The target is a nuclear transport factor 2 family protein from Alteromonas.

Target sequence: MHPVDEFCKYFEQFHKSPSENLRKFYTKDVEFIDPMNHLRGLAEINAYFTKFNEKVAACTFDIFSVDKCLNKEHDSYYISWTINLSLRSDPTKLIQSDGVTHLKVNKTGIFYHRDYFDVGQLVYENIPLLKWIIKAIKTRLRDT

Starting nanobody (both chains are numbered sequentially): EVQLVESGGGLVQAGGSLRLSCVASGITLKNSYMAWYRQPPGNERDWVATIYPGETFYADSVKGRFTVSRDNAKNTLYLQMNSLEPEDTATYYCWDMIRKIWGQGTLVTVSS

Predicted starting complex, target first:
Amino acid sequence: MHPVDEFCKYFEQFHKSPSENLRKFYTKDVEFIDPMNHLRGLAEINAYFTKFNEKVAACTFDIFSVDKCLNKEHDSYYISWTINLSLRSDPTKLIQSDGVTHLKVNKTGIFYHRDYFDVGQLVYENIPLLKWIIKAIKTRLRDT
Amino acid sequence: EVQLVESGGGLVQAGGSLRLSCVASGITLKNSYMAWYRQPPGNERDWVATIYPGETFYADSVKGRFTVSRDNAKNTLYLQMNSLEPEDTATYYCWDMIRKIWGQGTLVTVSS
């Protein structure tokens, strides 16, 4: 199965996806970037995903497009999605946000993953997440 | 067009059991985000149970007595209600959390 197909399968039911399946689509030294994090390698990504999943009741992604861009150096993909997120602290509330993931793929797998989503939309609409997101923003501002 | 139709309500004695059904059309319930709410006479709708992909949650007042489930082949959401009490008397609604669609409700009356 193509690494991008494995990637999409993994994230469609993110909260149920086992950590050993990361190797099916990521390279060993994959770079992972989102608005709050810059991670390198499977160990860091797994630690981040594990900590995130401790807080969630459910996390799935509705993927509505996968766009391949041809490139001289590597294949590039843009994946458009809506996250569906529910926290264990309030199982009556479903949080949704749109986003885009940029993937770069080589012969061994996905070596670059960057998420683009609106952090303000998540923070503004979801007070229980506020402390976590604010802490991540403050940490990034101090470390630059 | 998306529709949710509840059924299975009725009159039951305290301590009894009842299973409610919510049949969905126009959507697939597999991997859906669904909930049961109830509205006691003269009151606001109260949350009862939530079912996510691979997870279920219950209000404290029904925990251990009620079970939410789905049958993907029949595209039907269920609420199994055991050890019913008079305070469980309400109109029960299923709710699609993403599309924000209510069913029409099914009345449950629990007598002493």

All structures and outcomes here are computed rather than measured, with each change in binding reflecting how a structure prediction model judges that variant's interface.

## Mutant 1: CDR2 position 57

The substitution p.Phe57Val is predicted to be helpful. The nanobody's Phe57 lies against target Ala57 and Pro91, while the shorter valine reaches only Pro91. Elsewhere, binder Tyr33 gains a hydrogen bond to the backbone of target Thr60. The benefit may come from a small shift in how the nanobody sits, since valine adds no contact of its own. This mutant becomes the template.

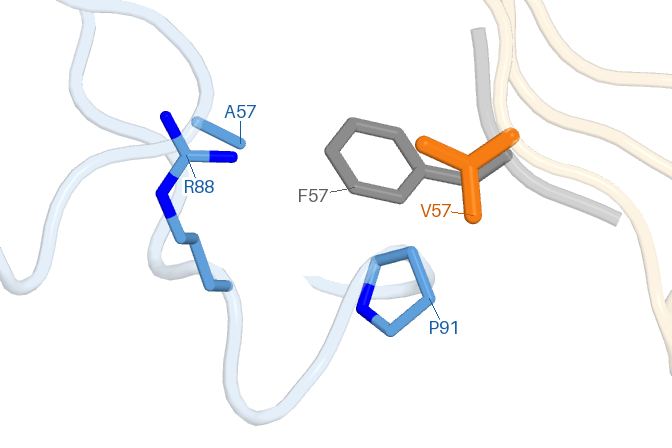
Close-up of p.Phe57Val near target Ala57, Arg88 and Pro91, with the old side chain gray, the new one orange and target residues blue. The close-ups each come from a single predicted structure, whose polar contacts are dashed; only those that persist from model to model count as bonds in the text.

## Mutant 2: CDR1 and CDR3

Together, p.Tyr33Asn/p.Lys100Ser have a strongly negative predicted effect, and the model cannot place the nanobody reliably. Binder Tyr33 rests against target Ala58, Thr60, Asn84 and Leu94, hydrogen bonding to Thr60 and to the backbones of Thr60 and Asn84. Asparagine can form hydrogen bonds but lacks the ring and the reach. Binder Lys100 has no consistent target contact, so I suspect the tyrosine, though this pair cannot separate the two.

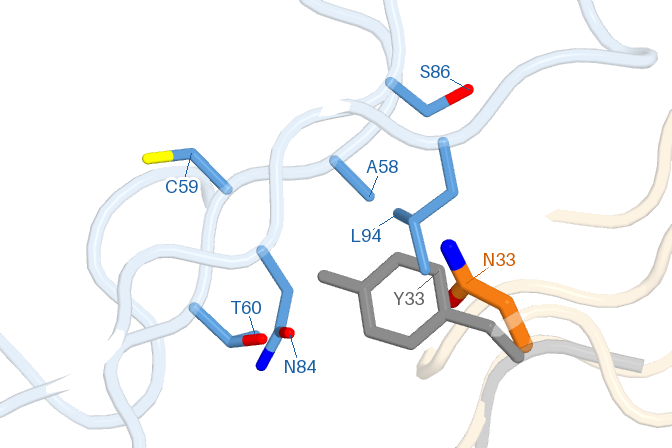
p.Tyr33Asn, laid onto the template's pose, with target Ala58, Thr60, Asn84 and Leu94.

## Mutant 3: CDR3 position 97

p.Met97Asp is predicted to be very harmful. The binder's methionine lies along Thr92, Lys93 and Leu94 in a target loop, and with aspartate no trustworthy complex emerges. A short, charged side chain is probably a poor replacement for a flexible, nonpolar one here, even with a target lysine nearby.

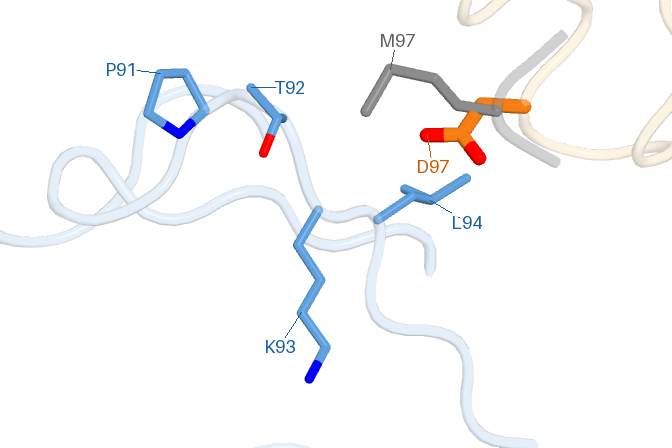
p.Met97Asp beside target Pro91, Thr92, Lys93 and Leu94.

## Mutant 4: CDR1 position 31

p.Asn31Gly is predicted to be harmless, with no real gain either. Binder Asn31 hydrogen bonds to target Gln13, whereas glycine makes no lasting contact. That bond appears dispensable, as is common when water can satisfy both polar partners. The template keeps Asn31.

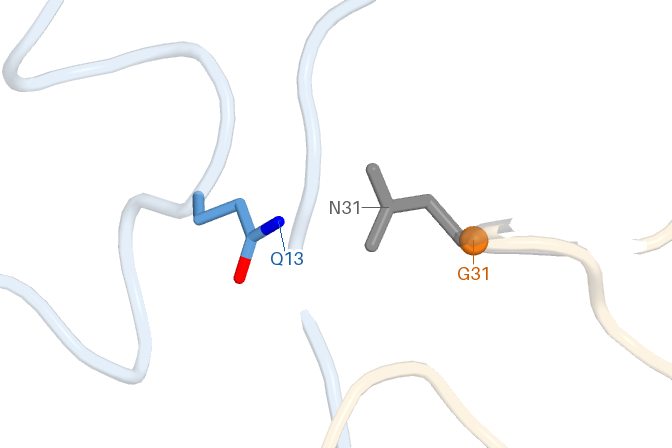
p.Asn31Gly opposite target Gln13.

## Mutant 5: CDR3 position 98

For p.Ile98Gly, the predicted effect is positive. Binder Ile98 sits against target Leu94, while glycine only grazes Leu94 and Gln96. Binder Tyr33 also stops packing against target Thr60, though its hydrogen bonds remain. These contacts do not explain the gain; perhaps removing a branched side chain lets CDR3 settle more comfortably. The template now carries Val57 and Gly98.

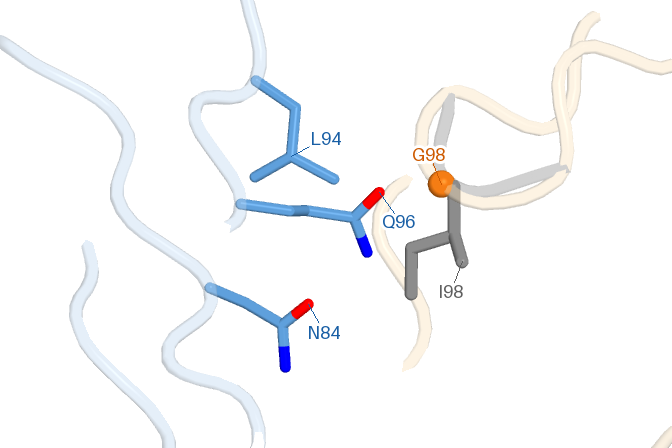
p.Ile98Gly with target Asn84, Leu94 and Gln96.

## Mutant 6: CDR2 position 53

The predicted effect of p.Pro53His is sharply negative, leaving the binding orientation uncertain. Binder Pro53 touches target Thr60, and its backbone hydrogen bonds to His15 in a target helix. Proline is compact and restricts the backbone, so a larger histidine may crowd this spot or loosen the CDR2 turn.

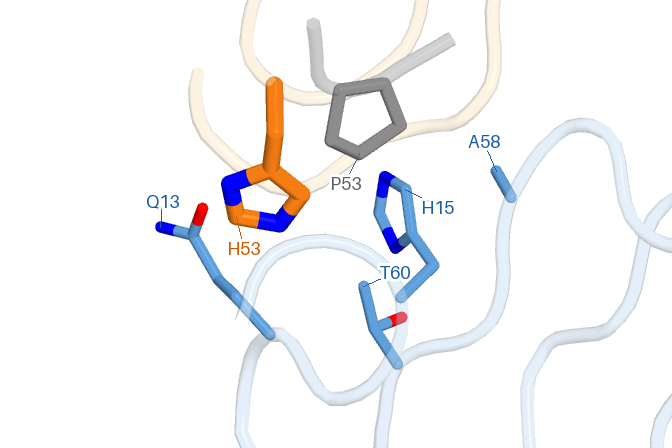
p.Pro53His among target Gln13, His15, Ala58 and Thr60.

## Mutant 7: CDR1 position 33

On its own, p.Tyr33Leu is predicted to be very harmful. Leucine keeps the nonpolar contacts with target Ala58 and Leu94 but loses the hydrogen bonds to Thr60 and Asn84. Binder Pro53 also lets go of target His15 and Thr60, and binder Met97 leaves target Thr92.

New hydrogen bonds, from binder Tyr52 to target Ser86 and from the binder's Gly98 backbone to target Gln96, do not compensate. Hydrophobicity alone seems insufficient at position 33, where tyrosine offers both a broad ring and a hydroxyl that reaches the target's strands.

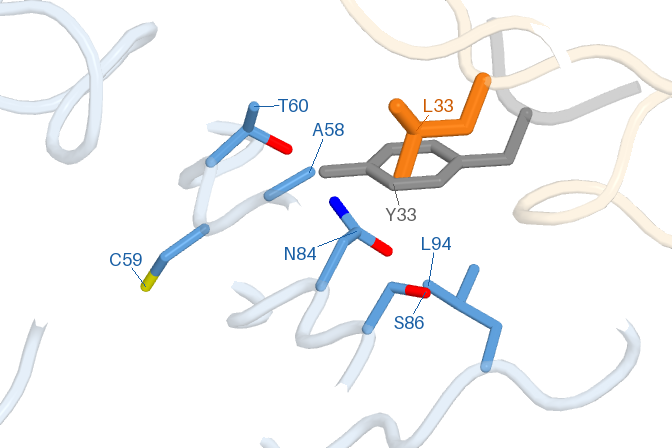
p.Tyr33Leu facing target Ala58, Thr60, Asn84, Ser86 and Leu94.

## Mutant 8: CDR3 position 97

p.Met97Val has a large negative predicted effect. Methionine's contacts with target Thr92, Lys93 and Leu94 give way to a complex the model cannot settle on. Valine is nonpolar, so charge cannot be the whole explanation for trouble at this position. Like aspartate, it is probably too short to follow the target loop.

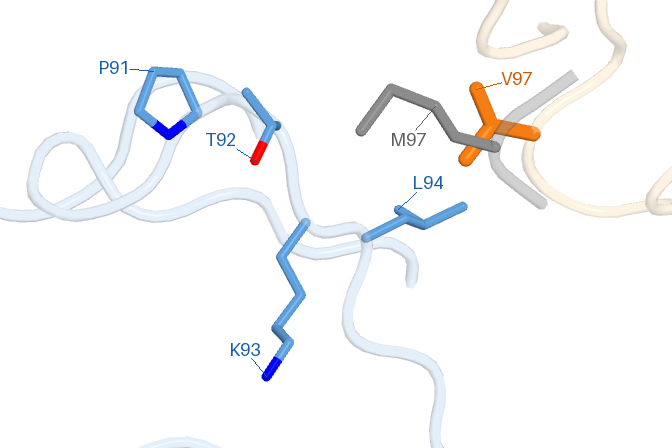
p.Met97Val next to target Pro91, Thr92, Lys93 and Leu94.

## Mutant 9: CDR1 and CDR2

The combination p.Tyr33Leu/p.Gly54Pro is predicted to be severely harmful and yields no dependable docking arrangement. It again removes the binder tyrosine's hydrogen bonds to target Thr60 and Asn84. Binder Gly54 only brushes target Lys16, but proline would restrict the backbone there. Since Leu33 alone already carries a large predicted cost, we learn little about Pro54 itself.

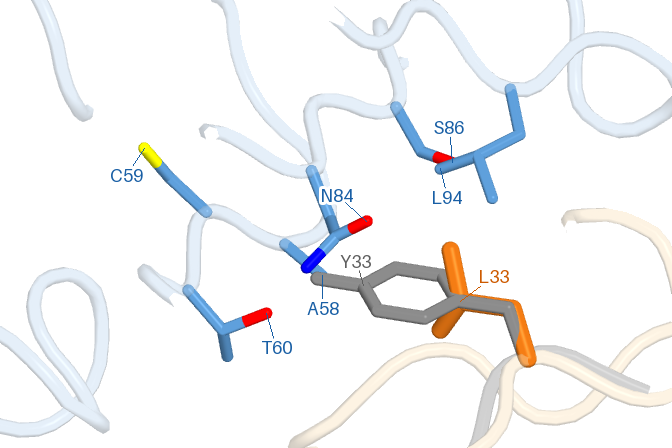
p.Tyr33Leu, overlaid on the template's pose, with target Ala58, Thr60, Asn84 and Leu94.

## Mutant 10: CDR2 position 52

p.Tyr52Gly is predicted to be harmful. Binder Tyr52 covers target Ala57, Ala58, Ser86 and Pro91, and glycine holds none of these contacts. Its neighbors partly fill in: binder Tyr33 reaches target Ser86, binder Thr50 meets target Pro91, and the binder's Pro53 backbone bonds to target Lys16. Position 52 still loses its contact with the alanines, and glycine's flexibility may add to the cost.

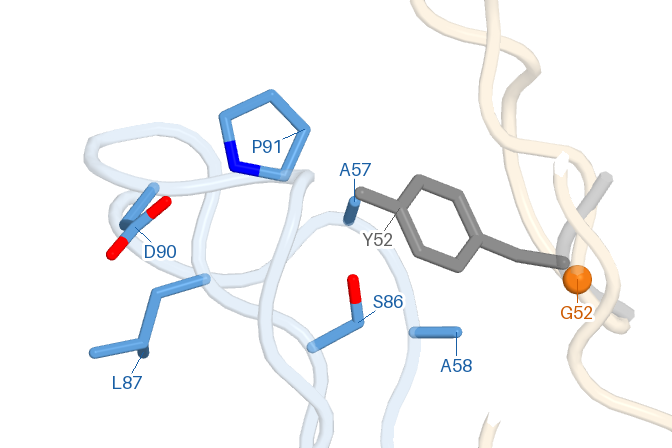
p.Tyr52Gly over target Ala57, Ala58, Ser86 and Pro91.

## Mutant 11: CDR3 position 97

With p.Met97Glu, the predicted effect is strongly negative, and the nanobody's placement is unresolved. Glutamate comes closer to methionine's length than aspartate or valine does, but it brings a carboxylate to the spot beside target Thr92, Lys93 and Leu94. Taken together, these substitutions suggest that the position needs both reach and nonpolar character.

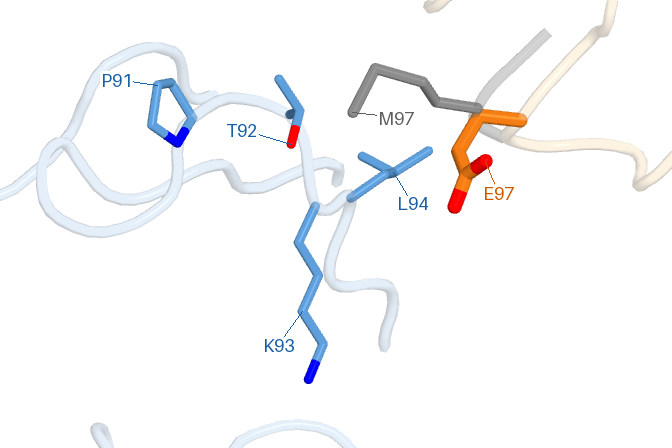
p.Met97Glu alongside target Pro91, Thr92, Lys93 and Leu94.

## Mutant 12: CDR2 and CDR3

p.Tyr52Phe/p.Gly98Tyr is predicted to be highly harmful. Binder Phe52 retains target Ala57, Ala58 and Ser86 but loses Pro91. Binder Tyr98 now presses against target Asn84, Leu94 and Gln96, and binder Tyr33 regains its packing with target Thr60.

Added contact evidently does not guarantee a better prediction. Bulk at position 98 may be unwelcome, which would fit the gain from p.Ile98Gly, but neither substitution is tested alone.

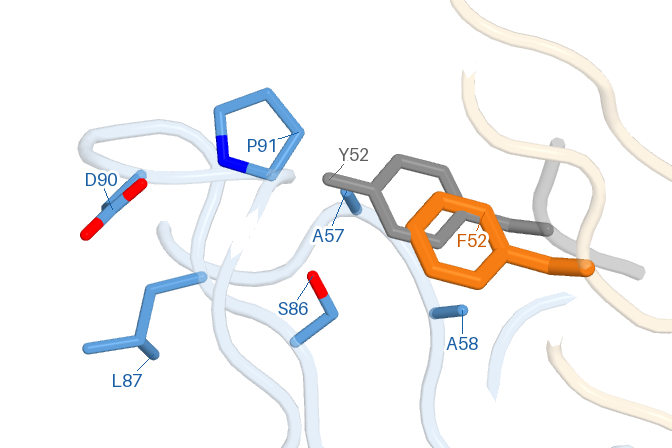
p.Tyr52Phe with target Ala57, Ala58, Ser86 and Pro91.

## Mutant 13: CDR2 position 53

p.Pro53Leu also has a large negative predicted effect. Leucine still touches target Thr60, but its backbone hydrogen bond goes to Lys16 instead of His15. Binder Tyr33 loses its bond to the backbone of target Asn84, and binder Tyr52 comes away from target Ser86 and Pro91. As with histidine, the likely lesson is that proline's small, rigid ring keeps the surrounding residues in position.

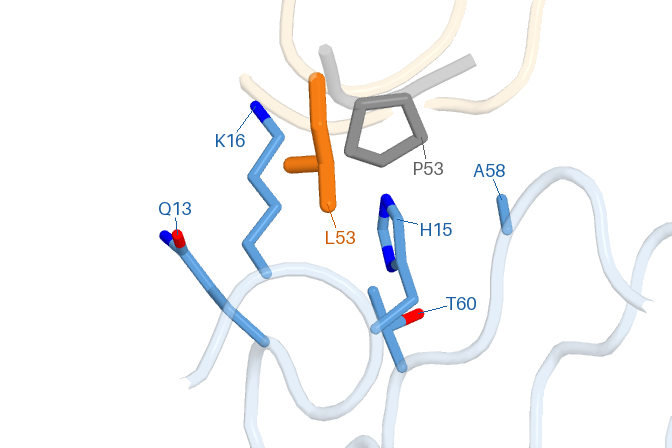
p.Pro53Leu near target His15, Lys16, Ala58 and Thr60.

## Mutant 14: CDR1 and CDR2

The pair p.Tyr33Ser/p.Glu55Tyr is predicted to be very harmful. Serine has a hydroxyl but is too short to reproduce binder Tyr33's hydrogen bonds, and it only skims target Leu94. Meanwhile, binder Glu55 gives up its salt bridge with target Arg88, and the replacement tyrosine leans on target Ala57. Either loss could matter, although every mutant lacking Tyr33 has fared badly.

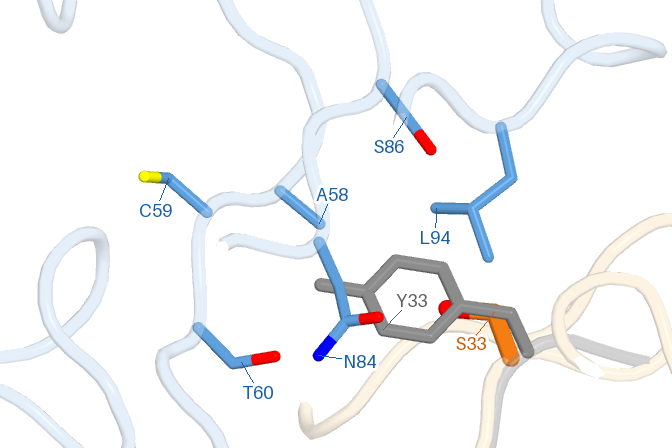
p.Tyr33Ser facing target Ala58, Thr60, Asn84 and Leu94.

## Mutant 15: CDR2 position 52

The predicted effect of p.Tyr52His is roughly neutral. Histidine keeps the contacts with target Ala57 and Ala58 while giving up Ser86 and Pro91. Binder Tyr33 takes over target Ser86, and the binder's Pro53 backbone switches from target His15 to Lys16. Set beside the glycine result, this suggests that covering the alanines matters more than having a full tyrosine. The template stays as it is.

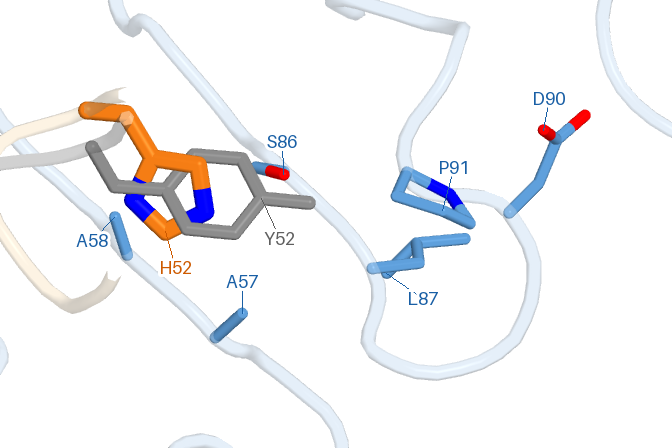
p.Tyr52His above target Ala57, Ala58, Ser86 and Pro91.

## Mutant 16: CDR2 positions 52 and 57

p.Tyr52Val/p.Val57Phe is predicted to be helpful. Binder Val52 keeps target Ala57 and Ala58, while the restored Phe57 spans target Ala57 and Pro91. The tyrosine's other partners are covered too, with binder Tyr33 reaching target Ser86 and binder Thr50 settling against target Pro91.

Valine at 57 is favored when 52 is tyrosine, so the two positions may share space, with one large and one small side chain fitting best. That is an inference, and neither substitution can take the credit alone. Both are carried forward.

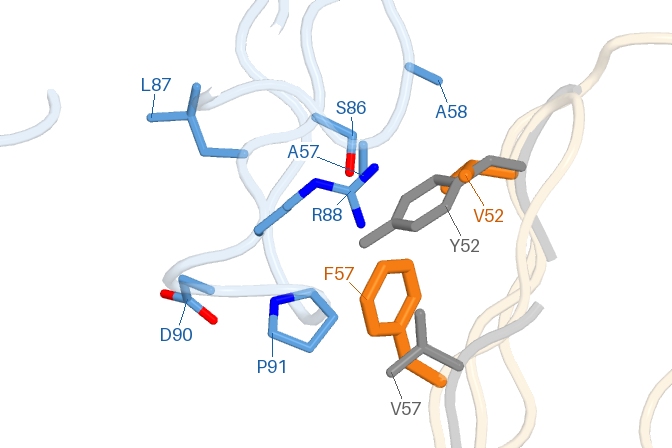
p.Tyr52Val/p.Val57Phe with target Ala57, Ala58, Ser86, Arg88 and Pro91.

## The resulting design

Mutant 16 is the best design overall, with a confidently modelled interface and a large predicted improvement over the start. Because position 57 is phenylalanine again, its net change is just p.Tyr52Val/p.Ile98Gly.

Its sequence: EVQLVESGGGLVQAGGSLRLSCVASGITLKNSYMAWYRQPPGNERDWVATIVPGETFYADSVKGRFTVSRDNAKNTLYLQMNSLEPEDTATYYCWDMGRKIWGQGTLVTVSS

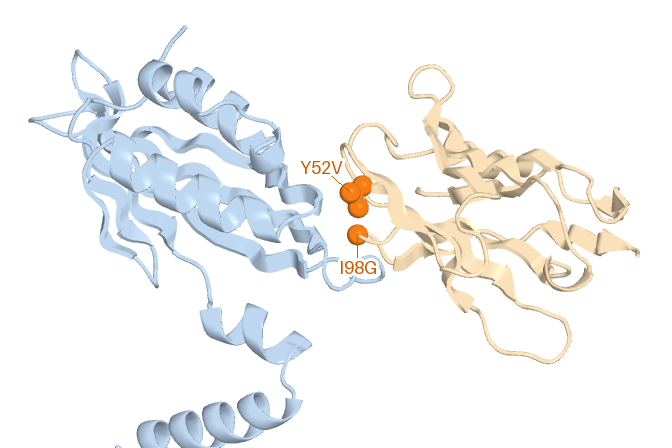
The whole final complex, with the target pale blue, the binder pale orange and the side chains that differ from the start as orange spheres.

## What this target wants

The predictions favor keeping three binder residues above all. Tyr33 lays its ring against target Ala58, Asn84, Ser86 and Leu94 while hydrogen bonding to Thr60 and Asn84. Met97 supplies a long, nonpolar side chain along target Thr92, Lys93 and Leu94. Pro53 provides a compact, rigid turn beside target His15, Ala58 and Thr60.

Around them, the predictions favor a side chain at binder position 52 that covers target Ala57 and Ala58, with Val52 plus Phe57 the best pairing tried. Position 98 does best as glycine, and the side chain of binder Asn31 appears optional. The best design also keeps binder Trp47 against target Pro91 and Thr92, binder Thr50 bonded to the target's Pro91 backbone, and binder Glu55 paired with target Arg88, though none of these is tested on its own.

In the binder, the predictions argue against smaller replacements for Tyr33, short or acidic residues at 97, larger residues at 53, glycine at 52 and, more tentatively, bulk at 98.